Researcher: The target is a DUF5655 domain-containing protein from unclassified Acutalibacter.

Target sequence: MDSSNAIDENILLFFNKRPGALPIYERLLKMLTEQAGPFEVQVKATQISFFRRRMFACVSFNRVRPGIKGDFLTVTFGLGQRLSSPRLTATEPYSGRWTHHAVITGPGGIDGELLDWLVQAVEFAEGKR

Starting antibody Fv, numbered sequentially along each chain: VH: QVQLKQSDAELVKPGASVKISCKASGYDFSRYLIHWVKQKPEQGLDWIGYIVLFLRLIKYNEKFKDKVTLTADKSSSTASMHLNSLTSEDSAVYFCKRRHRGTEYWGQGTTLTVSS VL: DILMTQSHKFMSTSVGDRVSITCKASQDIGNYYAWYQQKPGRSPKVLIYSLNPRNTGVPDRFTGSGSGTDFTLTISNVQSEDLTDYFCQQDFDDPLTFGVGTKLELK

Predicted complex (target, then binder):
Amino acid sequence: MDSSNAIDENILLFFNKRPGALPIYERLLKMLTEQAGPFEVQVKATQISFFRRRMFACVSFNRVRPGIKGDFLTVTFGLGQRLSSPRLTATEPYSGRWTHHAVITGPGGIDGELLDWLVQAVEFAEGKR
Amino acid sequence: QVQLKQSDAELVKPGASVKISCKASGYDFSRYLIHWVKQKPEQGLDWIGYIVLFLRLIKYNEKFKDKVTLTADKSSSTASMHLNSLTSEDSAVYFCKRRHRGTEYWGQGTTLTVSS
Amino acid sequence: DILMTQSHKFMSTSVGDRVSITCKASQDIGNYYAWYQQKPGRSPKVLIYSLNPRNTGVPDRFTGSGSGTDFTLTISNVQSEDLTDYFCQQDFDDPLTFGVGTKLELK
């Protein structure tokens, strides 16, 4: 890997129509790497997925609630229990698996609470069979 | 066992360029952020920027963006900072550092002196 | 840029005392702060990182407090090796910024 001058072109293309969300993503990468250690990133058409041994989270522009205005990034992660927070929309696609969505509208939303949840998501994904 | 070893002190003339290196050992260097920091005597620290090779992410403090280029080489486990068009204002001690959670590892510092 | 202000460049104390070093941010930075110690000729050493309380190698006599704009590093039972420089830092927004430092001296 050579970092000679640029952010990954696939990342720039993903944010092409929503460039105001890129600062949110960059702070998420910085903070999550420092808090949880290294992880792998896979850019797909509609999401960027985060992996250790398994996928533990992803980001997207999915509008999981009405009334989202301006630049945003939706952070999605899975846990074995439902978290109760006004910041989260949660569903249970399978028994004992809760998918959570947090809509982040600025880099300041990458905070200690979100980072603690994402650390839990890493631990949950690594503990699955 | 994590160590960051920086290149030796440099004495250079105004207008020249210099490369300050930071060699990592004891971990997979390419997967963690390396921050660079400038310190002039009896002054606070100035954050220059960071690089993380695996994520292809480089961020610069705006005031250094035209002065500094950050690079990293996985095969030698070395992060480097290239400073161009040197002036006396660039005379300082430069540090590299890595953070993981509450733990930080710092290089020993590299003193740069631009013709006093 | 977020300005981190340490109002006292120098503070005098005695071994065994309790001293508090203060830092003020130019805007609300939540709980995104750190405190560093630096001895002459040495690299900085992190004492407190608010998101991950120190785990090892930092004596219990160092504590950090505050949120928003006002932050304090408290040293209880000051030791002779503590008579050196201390810097605050914000990790809320780029560029990351530091206070200019407070030198703790023997009274």

Modeller: All structures and outcomes here are model predictions, untested by experiment.

Researcher: With VH L33V in CDR-H1, does the first candidate attach better than the starting design?

Modeller: Yes, it is predicted to attach better, and becomes the template, the design that further edits build on. Like leucine, VH Val33 rests against Lys30, Thr33 and Glu34 on a target helix. The partners are unchanged, but the shorter side chain may fit them more comfortably.

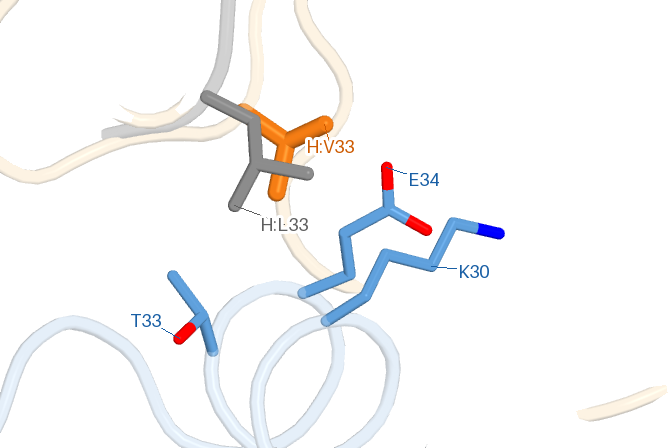
VH L33V by target Lys30, Thr33 and Glu34, with the old side chain gray, the new one orange and target residues blue. In every panel, a dashed line is a polar contact in that particular model; the text goes by what most predictions agree on, which may be fewer bonds.

Researcher: What's the likely effect of VH V52L, L55H and H100Q together?

Modeller: Likely a gain in binding, so this is the new template. In CDR-H2, VH Leu52 reaches target Thr33, where valine had no steady partner. VH His55 keeps leucine's contact with target Leu29, adds Val41 and hydrogen-bonds to the Phe39 backbone. VH Gln100 in CDR-H3, like the histidine before it, only grazes the target. The CDR-H2 contacts are a plausible cause, but no single edit can take the credit.

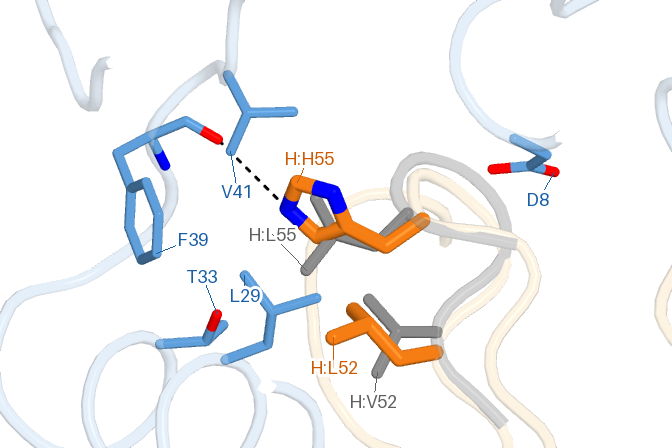
VH L55H and V52L with target Asp8, Leu29, Thr33, Phe39 and Val41.

Researcher: Does combining VH Y50L, VH R101V and VL Y49W hurt or help?

Modeller: It hurts predicted binding greatly, leaving no reliable placement on the target. In the template, VH Tyr50 lies against target Lys30, while VH Arg101 packs against target Gln35 and hydrogen-bonds to the backbone there and at Glu34. Framework VL Tyr49 only skims the target. Disturbing the hold on the helix end could be costly, though the edits can't be separated.

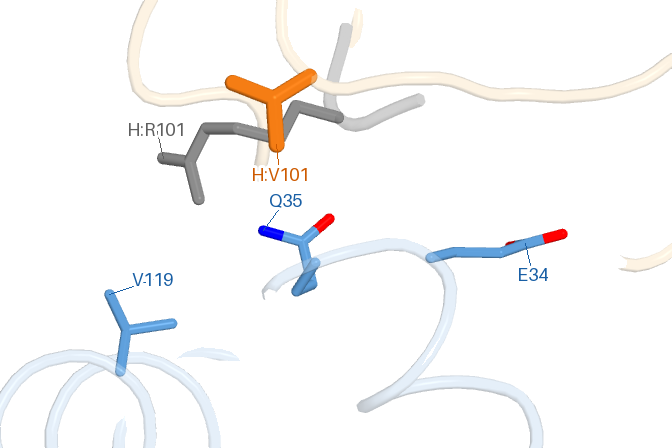
VH R101V, overlaid on the template's pose, with target Glu34, Gln35 and Val119.

Researcher: Should VH R31Y with Y50N and L57I be considered a gain-of-binding candidate?

Modeller: No, it is predicted to lose heavily, with no dependable pose. Tyrosine cannot replace the salt bridge from VH Arg31 to target Glu40. The other edits alter VH Tyr50 against target Lys30 and VH Leu57 against target Glu26. Any of them could be responsible.

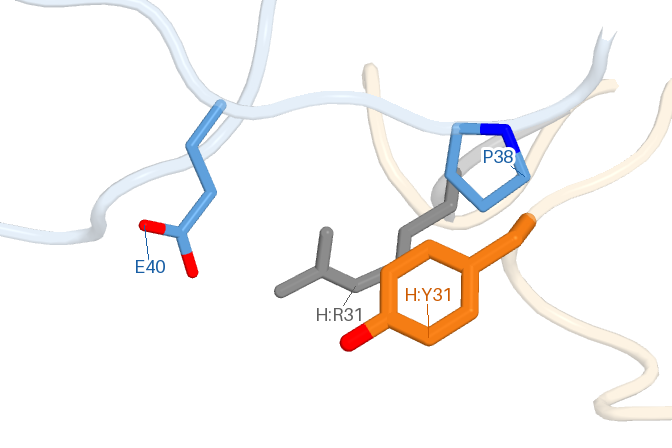
VH R31Y with target Pro38 and Glu40.

Researcher: Does VL Y32F in CDR-L1 bind more tightly than the template?

Modeller: No, about as tightly in the model, so the template stays. The ring still meets target Asp111, but without the hydroxyl the hydrogen bond to the target's Gly112 backbone disappears. Contacts from VL Leu51 to target Gln35 and VL Phe92 to target Gly108 also go. Apparently none is essential.

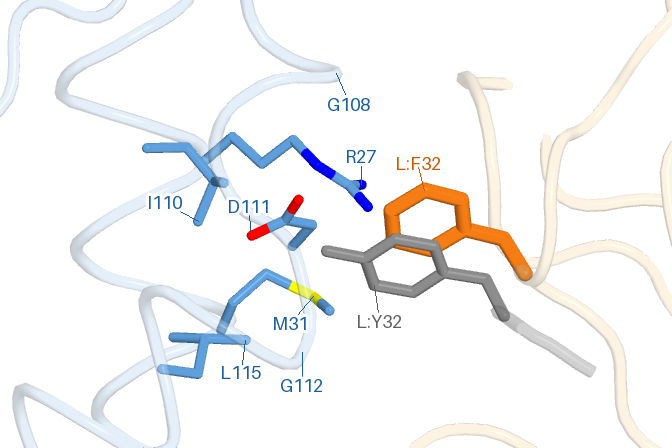
VL Y32F with target Arg27, Met31, Gly108, Ile110, Asp111, Gly112 and Leu115.

Researcher: And after VL Y32V, does the antibody attach better?

Modeller: Yes, predicted attachment improves, and this becomes the template. VL Val32 gives up tyrosine's contacts with target Asp111 and Gly112 and merely brushes Arg27 and Met31. Elsewhere, VH Arg56 picks up target Ile7. Since phenylalanine changes little, removing the bulky ring may be what lets the antibody settle better.

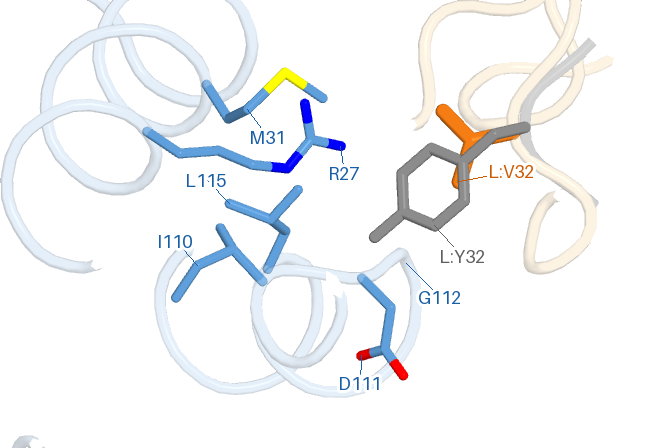
VL Y32V with target Arg27, Met31, Ile110, Asp111, Gly112 and Leu115.

Researcher: What's the likely effect of VH V33H?

Modeller: Likely a loss in binding, so valine stays. VH His33 touches target Lys30 and Thr33 but no longer Glu34, and VH Leu52 loses target Thr33. Contacts also rearrange near the target's N-terminus. With valine ahead of both leucine and histidine, this spot seems to suit a compact side chain.

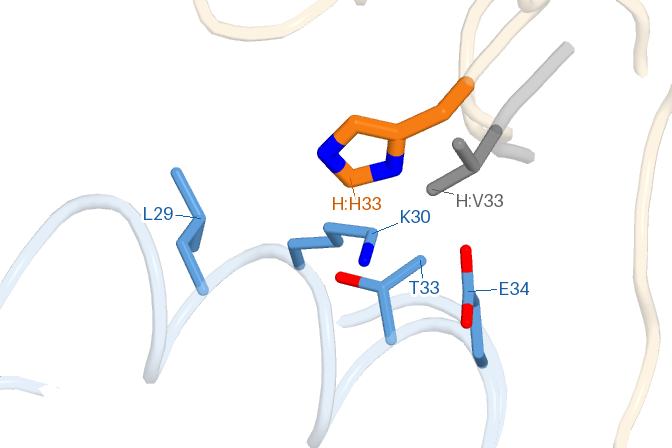
VH V33H with target Leu29, Lys30, Thr33 and Glu34.

Researcher: Does VL D91E in CDR-L3 hurt or help?

Modeller: It hurts badly in the prediction and is dropped. VL Asp91 forms a salt bridge with target Lys30 and uses its backbone to hydrogen-bond to target Arg27. Glutamate loses both, the pose shifts, and VH Arg101 loses its bond to the target's Gln35 backbone. The charge is identical, so the extra methylene probably spoils the geometry.

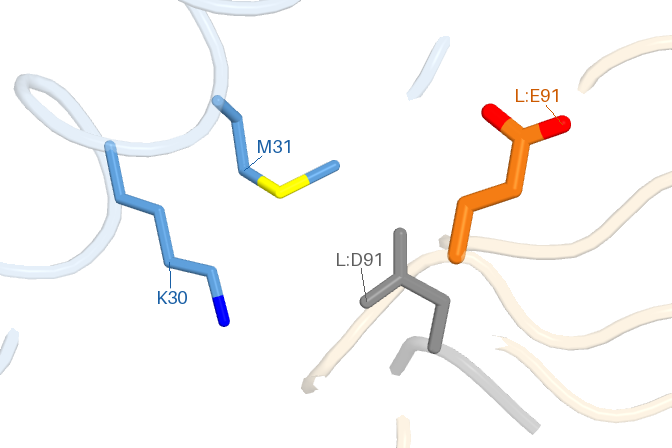
VL D91E with target Lys30 and Met31.

Researcher: Is VH Y50W a gain-of-binding edit?

Modeller: No, it is predicted to be neutral and isn't kept. The larger ring retains target Lys30 and reaches Glu26, and VH His55 gains target Glu40. However, VH Leu57 loses target Glu26 and VH Leu52 loses target Thr33, so the changes may cancel.

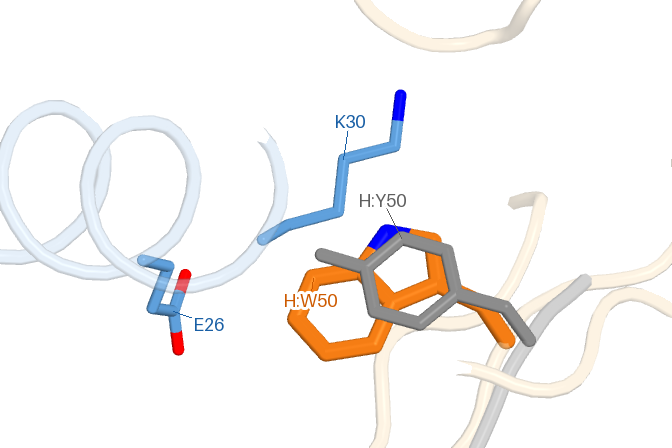
VH Y50W with target Glu26 and Lys30.

Researcher: Does the candidate with VH L52I, F54P and R56S bind more tightly than the template?

Modeller: No, it is expected to bind far less tightly, and no convincing pose emerges. In the template, VH Leu52 meets target Thr33, VH Phe54 meets target Glu40, and VH Arg56 meets target Ile7 and Asp8. Serine has much less reach and proline could distort CDR-H2, but the blame can't be assigned.

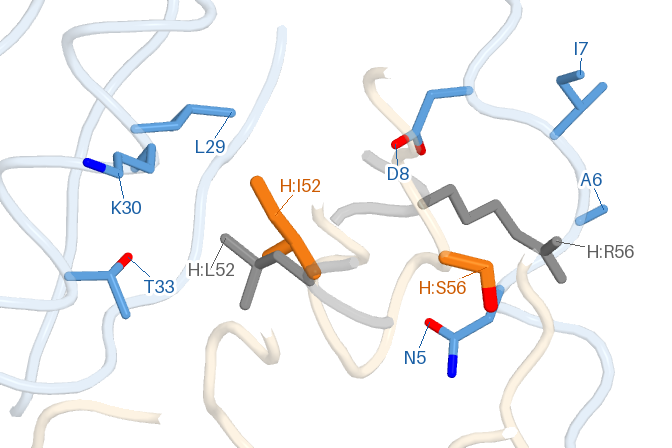
VH L52I and R56S, overlaid on the template's pose, with target Asn5 to Asp8, Leu29, Lys30 and Thr33.

Researcher: Does VH Y32I make the antibody attach better?

Modeller: No, predicted attachment is far poorer, without a trustworthy pose. VH Tyr32 lies against Pro38 in a target loop. Aromatic rings stack well on proline, and branched isoleucine offers no such flat face. The tyrosine may also support the shape of CDR-H1.

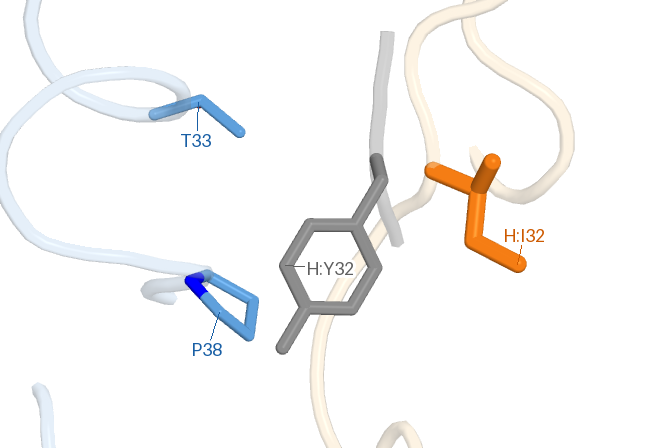
VH Y32I, overlaid on the template's pose, with target Thr33 and Pro38.

Researcher: What's the likely effect of VH V33Q with VL L51K and F92W?

Modeller: Likely a large loss, so none is kept. VH Gln33 adds a hydrogen bond to the target's Lys30 backbone but loses Thr33. VL Lys51 drops leucine's contact with target Gln35, while VL Trp92 keeps phenylalanine's contacts and adds target Asp111. VH Leu52 and Arg56 also lose target Thr33 and Ile7, respectively. Crowding at VH 33 would fit the histidine result, but isn't isolated here.

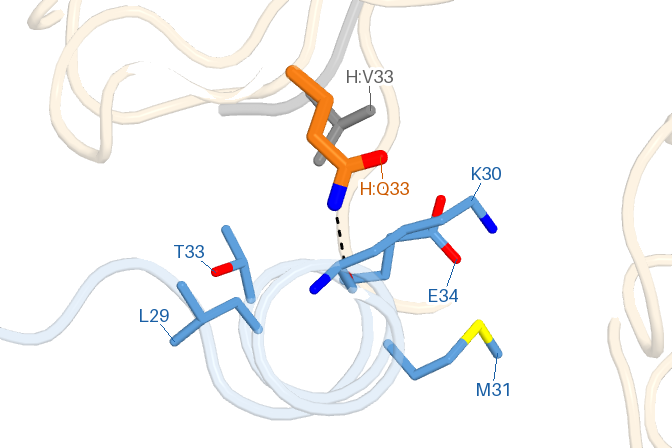
VH V33Q with target Leu29, Lys30, Met31, Thr33 and Glu34.

Researcher: Does VH L52T hurt or help?

Modeller: It hurts predicted binding severely, so leucine stays. VH Thr52 no longer holds target Thr33. VH His55 trades its target Val41 contact and Phe39 backbone bond for a hydrogen bond to Thr33 and packing on Phe39. Leucine's reach may both fill this space and keep the neighbouring histidine positioned.

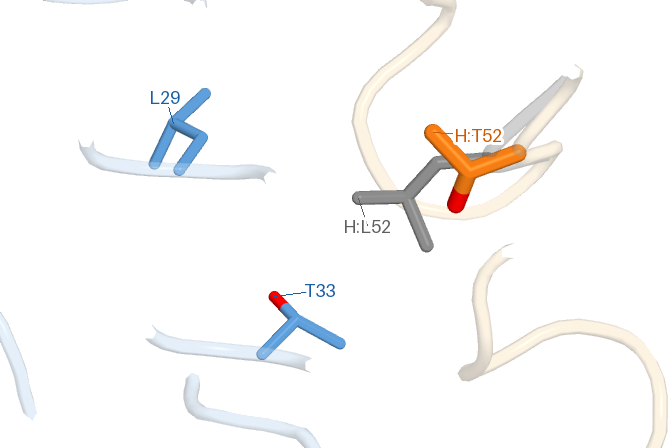
VH L52T with target Leu29 and Thr33.

Researcher: Should the reversion VH Q100H be considered a gain?

Modeller: No, modelled binding is about the same, and the template stands. Histidine hydrogen-bonds to the backbone of target Glu34, which glutamine only grazes, yet brings no clear benefit. That suggests the earlier combined gain came mainly from CDR-H2.

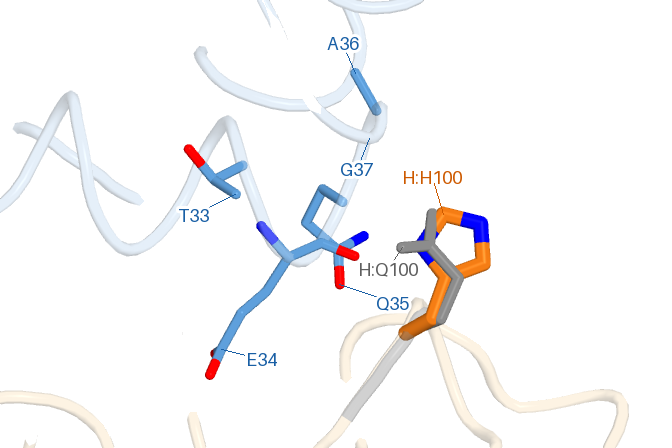
VH Q100H with target Thr33, Glu34, Gln35, Ala36 and Gly37.

Researcher: Which design is best overall?

Modeller: The one carrying VH L33V, V52L, L55H and H100Q with VL Y32V. It is predicted to bind far better than the start, with a confidently modelled interface.

Final sequences: VH: QVQLKQSDAELVKPGASVKISCKASGYDFSRYVIHWVKQKPEQGLDWIGYILLFHRLIKYNEKFKDKVTLTADKSSSTASMHLNSLTSEDSAVYFCKRRQRGTEYWGQGTTLTVSS VL: DILMTQSHKFMSTSVGDRVSITCKASQDIGNVYAWYQQKPGRSPKVLIYSLNPRNTGVPDRFTGSGSGTDFTLTISNVQSEDLTDYFCQQDFDDPLTFGVGTKLELK

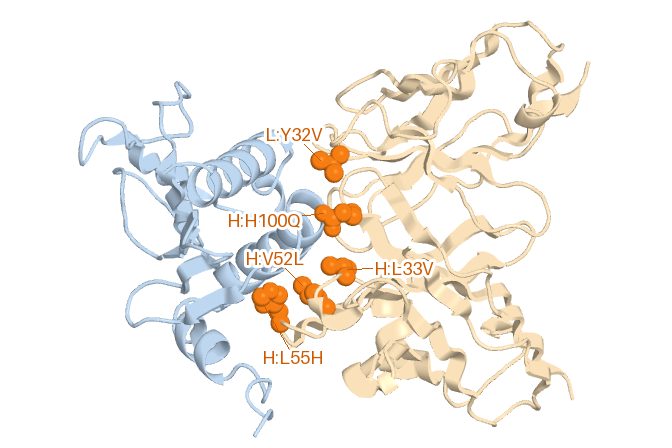
The final complex, with the target pale blue, the antibody pale orange and side chains that differ from the start as orange spheres.

Researcher: What does this target want from a binder?

Modeller: The predictions favor a close fit along the target helix from Glu26 to Gln35, with complementary charges: VH Lys59 for target Glu26, VH Arg99 for target Glu34 and the short VL Asp91 for target Lys30. VH His35 and Arg101 add hydrogen bonds toward the helix end. Beyond it, VH Arg31 pairs with target Glu40 and VH His55 bonds to the target's Phe39 backbone, though of these polar residues only VL Asp91 is varied alone.

For packing, they favor compact valine at VH 33 and VL 32, leucine at VH 52, tyrosine at VH 32 against target Pro38, and either tyrosine or tryptophan at VH 50. They argue against bulk at VH 33, a short polar residue at VH 52, replacing the VH 32 ring with isoleucine, and lengthening the acid at VL 91. An extra hydrogen bond alone is no assurance of better predicted binding.